A surface that mixes exposed hydrophobic side chains with acidic ones poses a double problem: a binder must cover the greasy patches while leaving the charges solvated or paired. Such a site on a Clostridium protein containing a SpoU-type tRNA/rRNA methyltransferase domain was the target of a 90-residue minibinder, which met it with two helices. All structures and binding changes described here were a computational model's predictions, not observations.

Target sequence: MKMSKEEDYVDKGTYILIDKVQDPGNLGTIVRTAHAAGCSGVILTKGTVDLYNEKTLRSTMGSIFNISIIEDYDLSFTRNLKSQGYKLVCSSLDTEYNFYDINFSEKLIITVGNEGNGISEEIFNISDIKVKIPMPGGAESLNAAVAASIMIYEGVRQSLSNK

Starting binder: GGRSGADAEEDRALERWLARTLRRMIRKRRRLKRRVRSLKRQVAERERKGDDPERLARLKFILEIFQHKYRHVRRLIRFLRRMIREVRAR

Backbone model:
């Protein structure tokens, strides 16, 4: 007799790490986008707005029931992912690498930062890859959910192009 | 203004959706509880044998993933029950 296979979960999907996002609308949009893109899960750091409220439910359009959510307040899960070969990707102005230079077939953790403060120092210090979203029009930044969506869906684009 | 006919119908539709989702989450909780118990047994067996530390570490990591899934579903069930009560009170 065979038990349920633990290896069924050994997958190659992308995790989204949400670092201290304060706006329930942004959180909900990111979760919905991660669900739509087929991400493996969403990681919430300490200080991220509470996921389990009506405004967030409305913002996710029910996606919170269909994707894995990991509250990772001591970062132990994130570190365990890295030990399993996952690379943590942070945005930075101080890089020559564009987000579309990442190979999304690899094991990735894509980060989304606080609306005002960006990625916290503790997340930035454990980053493996730093990338930027080019802004040819000269804007200084994008809304957190928009930036996340662009990066997540580059992964979708690459997946569809490899077929 | 007050509640319209469209608002009442929207609330009834939301309640039905919440109820269906609650039933689905209760079934998922049962499956996850069983899988967590199975993974715990596998980890304990590997710890007793002590002969493959890399496989033990991987089993512990998979167990951690399913423990997070189980906790999330439990919180979703509490959340869904609260939401159903609130919609019914409208």
């Amino acid at each position: 007799m065979k038990m349920s296979k633990e290896e069924d979960y050994v997958d190659k999907g992308t995790y989204i790490l949400i670092d201290k996002v304060q706006d329930p609308g942004n959180l909900g949009t990111i979760v919905r986008t991660a669900h739509a893109a087929g991400c493996s899960g969403v990681i919430l750091t300490k200080g991220t707005v509470d996921l389990y409220n009506e405004k967030t439910l409305r913002s996710t359009m029910g996606s919170i029931f269909n994707i894995s959510i990991i509250e990772d307040y001591d970062l132990s899960f994130t570190r365990n992912l890295k030990s399993q070969g996952y690379k943590l990707v942070c945005s930075s102005l101080d890089t020559e690498y564009n987000f579309y230079d990442i190979n999304f077939s690899e094991k990735l953790i894509i980060t989304v930062g606080n609306e005002g403060n960006g990625i916290s120092e503790e997340i930035f210090n454990i980053s493996d890859i730093k990338v930027k979203i080019p802004m040819p029009g000269g804007a200084e930044s994008l809304n957190a959910a928009v930036a996340a969506s662009i990066m997540i869906y580059e992964g979708v684009r690459q997946s569809l192009s490899n077929k | 203004g007050g509640r319209s006919g469209a608002d009442a119908e929207e609330d009834r539709a939301l309640e039905r959706w919440l109820a269906r989702t609650l039933r689905r989450m209760i079934r998922k909780r049962r499956r996850l509880k069983r899988r967590v118990r199975s993974l715990k047994r596998q980890v304990a067996e590997r710890e007793r044998k002590g002969d493959d530390p890399e496989r033990l570490a991987r089993l512990k990591f998979i167990l951690e993933i399913f423990q997070h899934k189980y906790r999330h579903v439990r919180r979703l069930i509490r959340f869904l029950r609260r939401m159903i009560r609130e919609v019914r009170a409208r």

Each design was compared with the parent sequence, meaning the best so far, and its substitutions were carried forward only if it did better.

The first design combined I62V and F79V in helix 2. Ile62 had touched target Glu6, while Phe79 had covered target Tyr52, Asn53, Leu57 and Phe65. This form was predicted to perform on a par with the parent sequence. Val62 met target Tyr9 and Val79 kept only Leu57, suggesting that the large ring was dispensable.

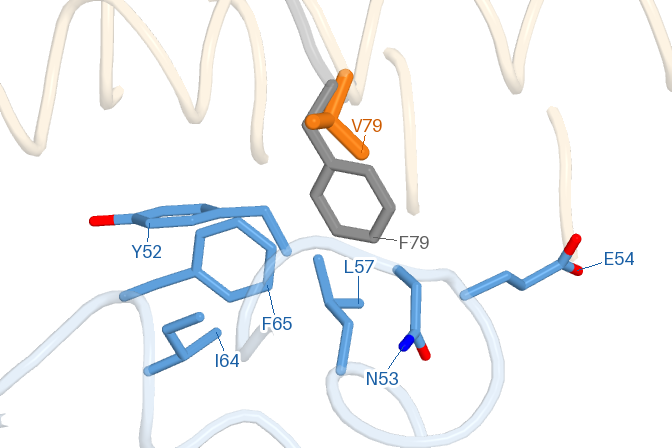
F79V is shown with the old side chain gray, the new one orange, and target Tyr52, Leu57 and Phe65 blue. Throughout, dashed lines are the polar contacts of just the one model drawn; only those that persist from model to model count as bonds in the text.

L18R and M25S altered helix 1, where Leu18 had grazed target Leu57 and Met25 had rested on target Phe65. The variant was modelled to bind less strongly than its parent. Arg18 formed a salt bridge with target Glu54, but Ser25 hardly reached Phe65, and binder Arg24 lost its hydrogen bond to target Asn66. The new ion pair probably could not repay the lost hydrophobic cover.

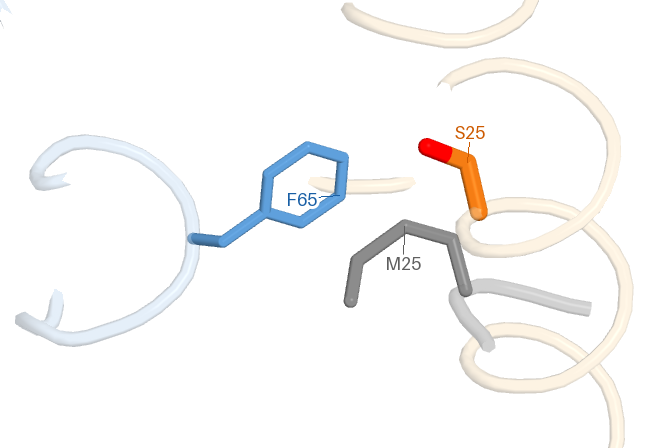
M25S is shown beside target Phe65.

K28I replaced a lysine that skimmed target Phe65, and L76F a helix 2 leucine nestled among target Tyr52, Ile64 and Phe65. Afterward, the predicted affinity was lower. Ile28 made no lasting contact; Phe76 additionally reached target Leu57, but binder Leu80 came off Phe65. The ring may have crowded its neighbors, although either substitution could have been responsible.

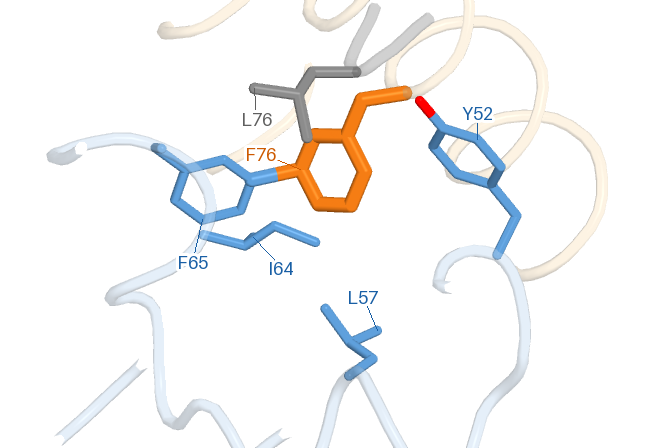
L76F is shown among target Tyr52, Leu57, Ile64 and Phe65.

L76Y and L80F exchanged two leucines that shared target Phe65. The computed performance fell below the parent's. Tyr76 kept leucine's partners and Phe80 added target Leu57, yet binder His72 lost its hydrogen bond to the backbone of target Ile64. Aromatic bulk plausibly disturbed the seating of helix 2.

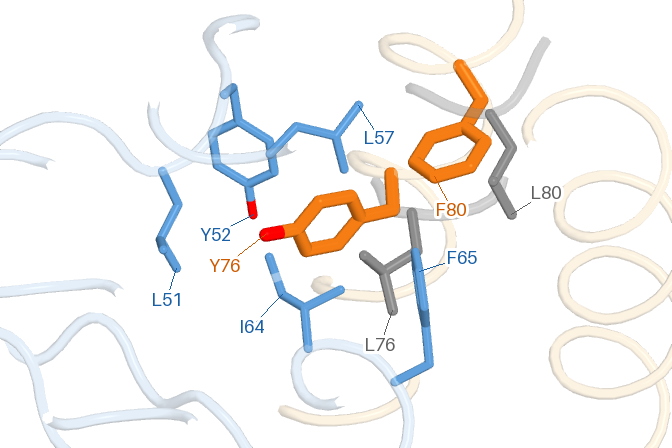
L76Y and L80F are shown near target Tyr52, Leu57, Ile64 and Phe65.

In helix 2, L59V changed a residue with no steady partner, and F66Y one lying against target Tyr9. The design was expected to bind as strongly as the parent sequence. Val59 stayed uninvolved and Tyr66 still met Tyr9, so the added hydroxyl seemed to matter little.

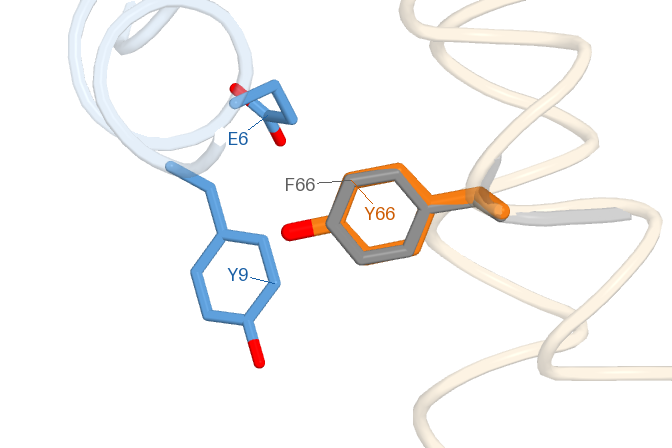
F66Y is shown beside target Glu6 and Tyr9.

L18M and L39K replaced helix 1 leucines that respectively brushed target Leu57 and leaned on target Glu6. The modelled affinity was about the same. Met18 held no contact, while Lys39 paired with Glu6. Exposed salt bridges often gain little over solvation by water, which may have applied here.

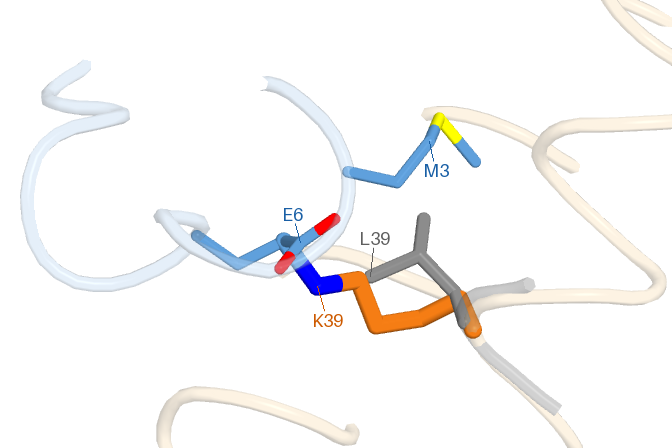
L39K is shown near target Met3 and Glu6.

R24Q and Q42G, also in helix 1, changed an arginine hydrogen-bonded to target Asn66 and a glutamine just reaching target Ser4 and Glu6. Predicted performance was level with the parent's. Neither new residue engaged the target, implying that these contacts contributed little.

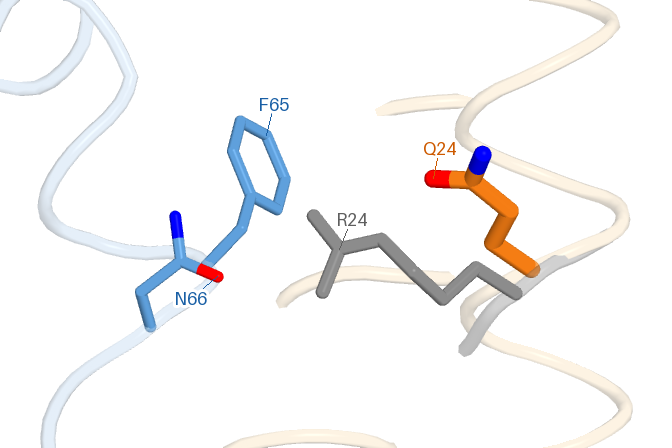
R24Q is shown beside target Phe65 and Asn66.

R58L, at a helix 2 arginine touching target Val10, was paired with L76F, at the leucine facing target Tyr52, Ile64 and Phe65. This variant was predicted to bind far less strongly than the parent sequence. Leu58 added target Glu7 and Phe76 added target Leu57. Crowding at binder position 76 and a lost positive charge near target acids were plausible causes, but the contacts did not explain so large a drop.

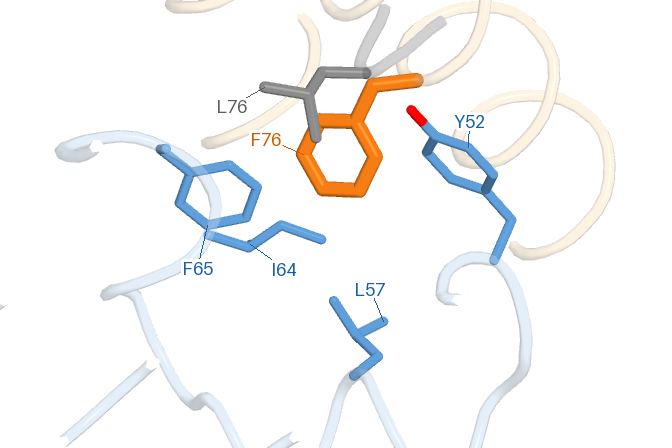
L76F is shown against target Tyr52, Leu57, Ile64 and Phe65.

L76I and F79M changed neighbors that both lay on target Tyr52 and Phe65. The computed affinity was essentially unchanged. Ile76 preserved leucine's contacts, and Met79 kept target Tyr52, Asn53 and Leu57 while releasing Phe65. Binder position 76 apparently accepted a different shape if it remained aliphatic and leucine-sized.

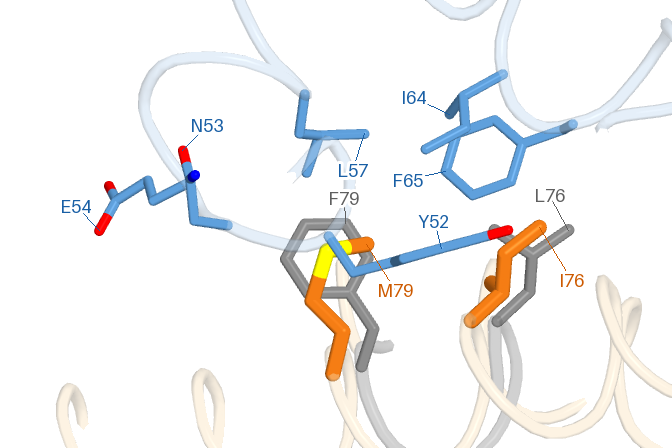
L76I and F79M are shown with target Tyr52, Asn53, Leu57, Ile64 and Phe65.

R24Q, at the partner of target Asn66, was next joined by M83L, at a helix 2 methionine against target Glu54. In the model, this form performed comparably to its parent. Gln24 again gave up the hydrogen bond, while Leu83 stayed on Glu54, seemingly an equivalent nonpolar cover.

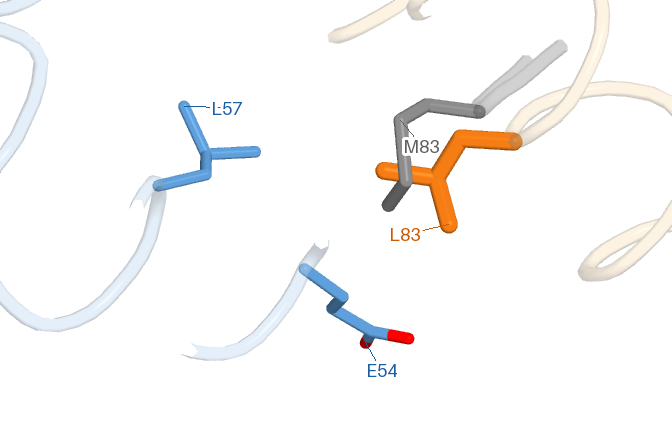
M83L is shown near target Glu54 and Leu57.

S38R changed an unengaged helix 1 serine, and F61L a helix 2 ring lying on target Asn80, Leu81 and Gln84. The variant was predicted to bind more strongly, and it became the parent sequence. Arg38 formed a salt bridge with target Glu6. Leu61 kept the ring's partners and added target Val10 and Phe77, while binder Lys69 gained a hydrogen bond to target Tyr9. Charge pairing, a snugger hydrophobic fit or both could have helped.

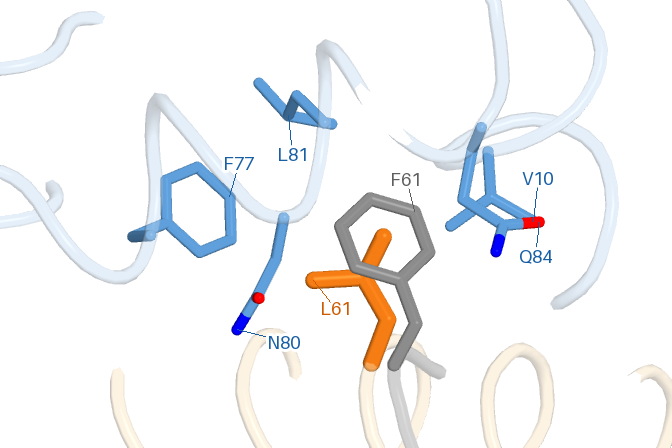
F61L is shown among target Val10, Phe77, Asn80, Leu81 and Gln84.

R75M and L76F followed in helix 2. Arg75 had rested on target Tyr52 and paired with target Glu71, and Leu76 had touched target Ile64 and Phe65. The predicted affinity was lower than the new parent's. Met75 kept Tyr52 without the salt bridge, and Phe76 added Tyr52. The lost charge may have hurt, and another decline with a ring at position 76 strengthened the case for crowding.

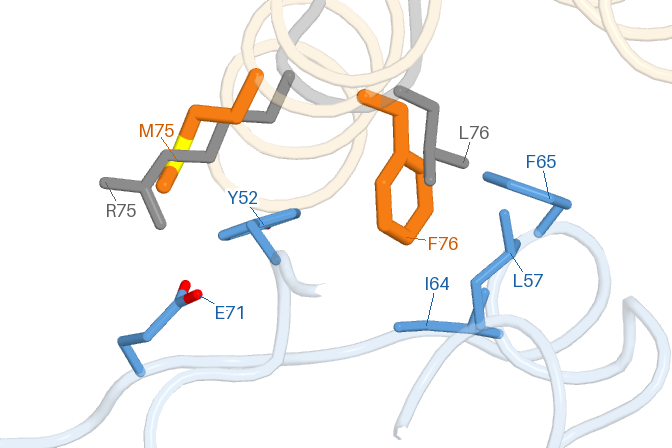
R75M and L76F are shown with target Tyr52, Ile64, Phe65 and Glu71.

R38V replaced the arginine paired with target Glu6, and I62H an isoleucine now touching target Val10. Modelled performance matched that of the parent sequence. Val38 left the interface and His62 met target Tyr9. This hinted that the Arg38 salt bridge was dispensable, unless the histidine compensated.

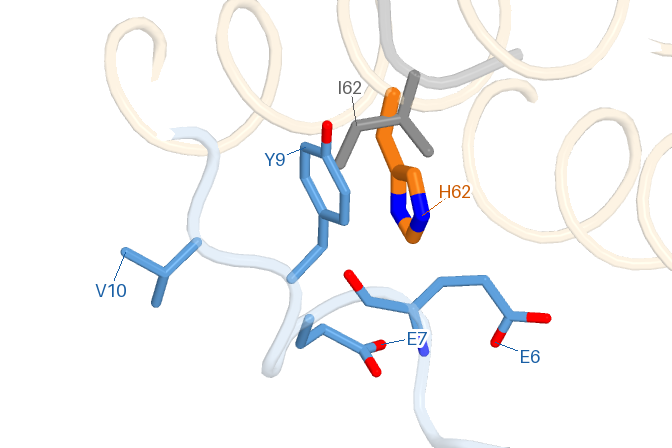
I62H is shown near target Glu6, Glu7, Tyr9 and Val10.

In helix 2, A57L changed an alanine at the fringe of target Gln84, and E86A a glutamate close to the like-charged target Glu54. The design was computed to bind about as strongly as its parent. Neither replacement held a contact, so any repulsion relieved was probably weak.

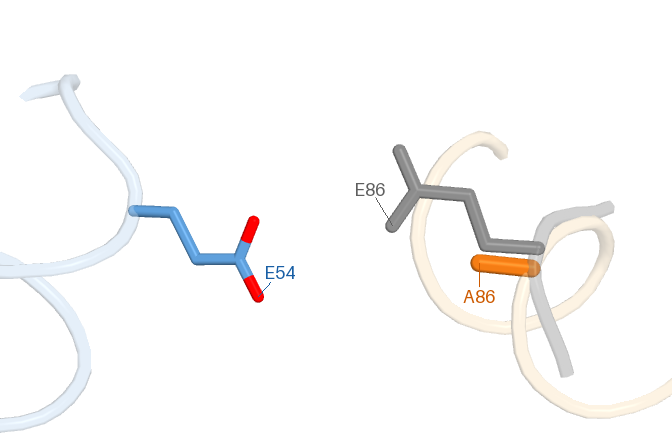
E86A is shown beside target Glu54.

R35K, at a helix 1 arginine salt-bridged to target Glu6, came with M83L, at the methionine on target Glu54. The expected affinity stayed about the same. Both new residues kept those interactions, presumably because charge and hydrophobic character were conserved.

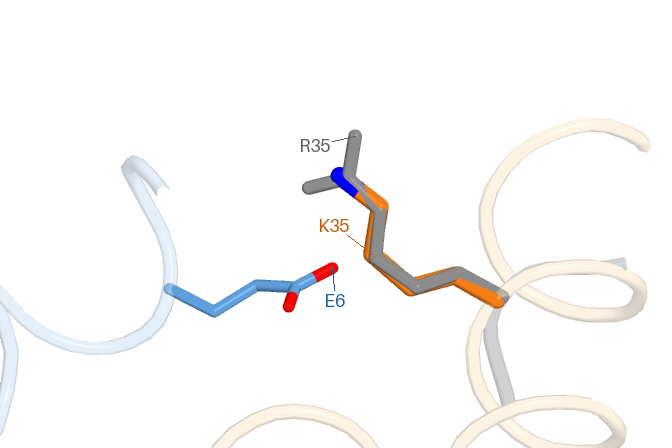
R35K is shown beside target Glu6.

W17Y and T21Q changed helix 1 residues that both pressed on target Phe65. This form was predicted to outperform the parent sequence and replaced it. Tyr17 and Gln21 still touched Phe65, while binder Leu76 and Phe79 regained target Tyr52 and binder Arg75 regained a salt bridge to target Asp50. Redistributing bulk around Phe65 may have let helix 2 settle better, though neither substitution was tested alone.

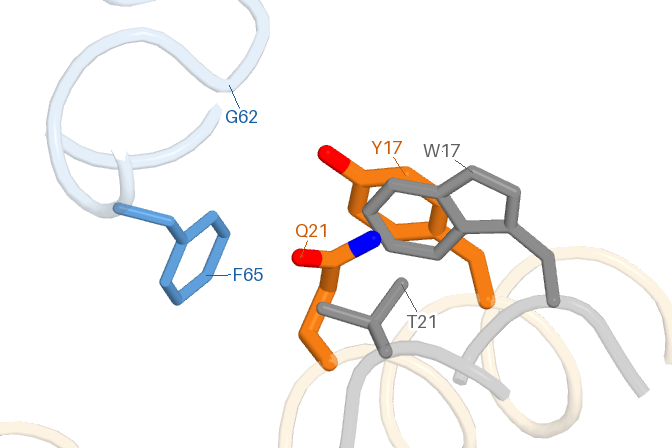
W17Y and T21Q are shown near target Gly62 and Phe65.

L14W and Q42K altered a helix 1 leucine that grazed target Glu54 and Arg58, and a glutamine now without a partner. The predicted affinity was much the same, so neither was kept. Trp14 lay on target Leu57 and Arg58, and Lys42 just reached target Glu6; these contacts were perhaps too exposed to help.

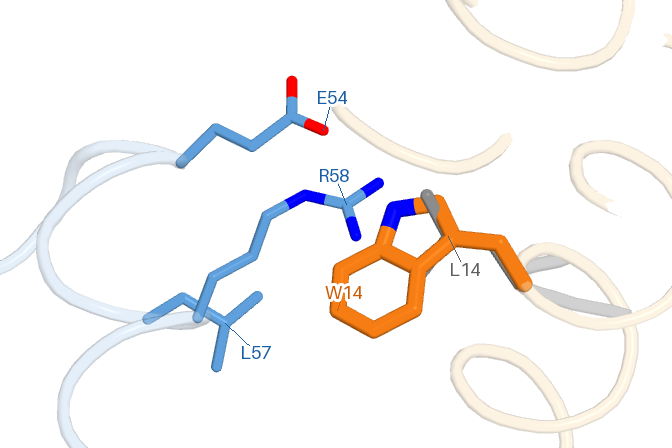
L14W is shown with target Glu54, Leu57 and Arg58.

The best design overall carried W17Y, T21Q, S38R and F61L. It was predicted to bind better than the starting binder, with a confidently modelled interface.

Final sequence: GGRSGADAEEDRALERYLARQLRRMIRKRRRLKRRVRRLKRQVAERERKGDDPERLARLKLILEIFQHKYRHVRRLIRFLRRMIREVRAR

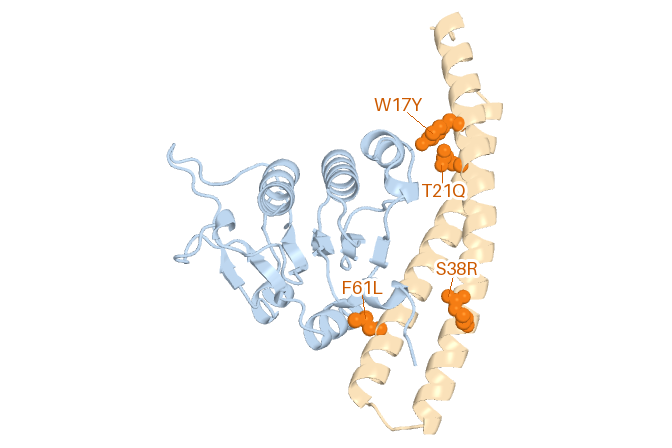
The final complex is shown with the target pale blue, the binder pale orange and the substituted side chains as orange spheres.

The predictions favored a binder that surrounded target Phe65 with Tyr17, Gln21, Met25, Leu76 and Leu80, and placed aliphatic Leu61 and Ile65 against target Phe77. Polar residues framed these patches: binder His72 hydrogen-bonded to target Tyr52 and the Ile64 backbone, binder Arg75 paired with target Asp50 and Glu71, and binder Arg35, Arg38 and Arg58 faced target Glu6 and Asp11. Binder positions 24, 62, 79, 83 and 86 tolerated change, and extra contacts alone did not ensure a gain. Although substitutions always came in pairs, the predictions argued against shrinking Met25 to serine or neutralizing Arg75, and most consistently against an aromatic ring at position 76, where they favored a leucine-sized aliphatic side chain.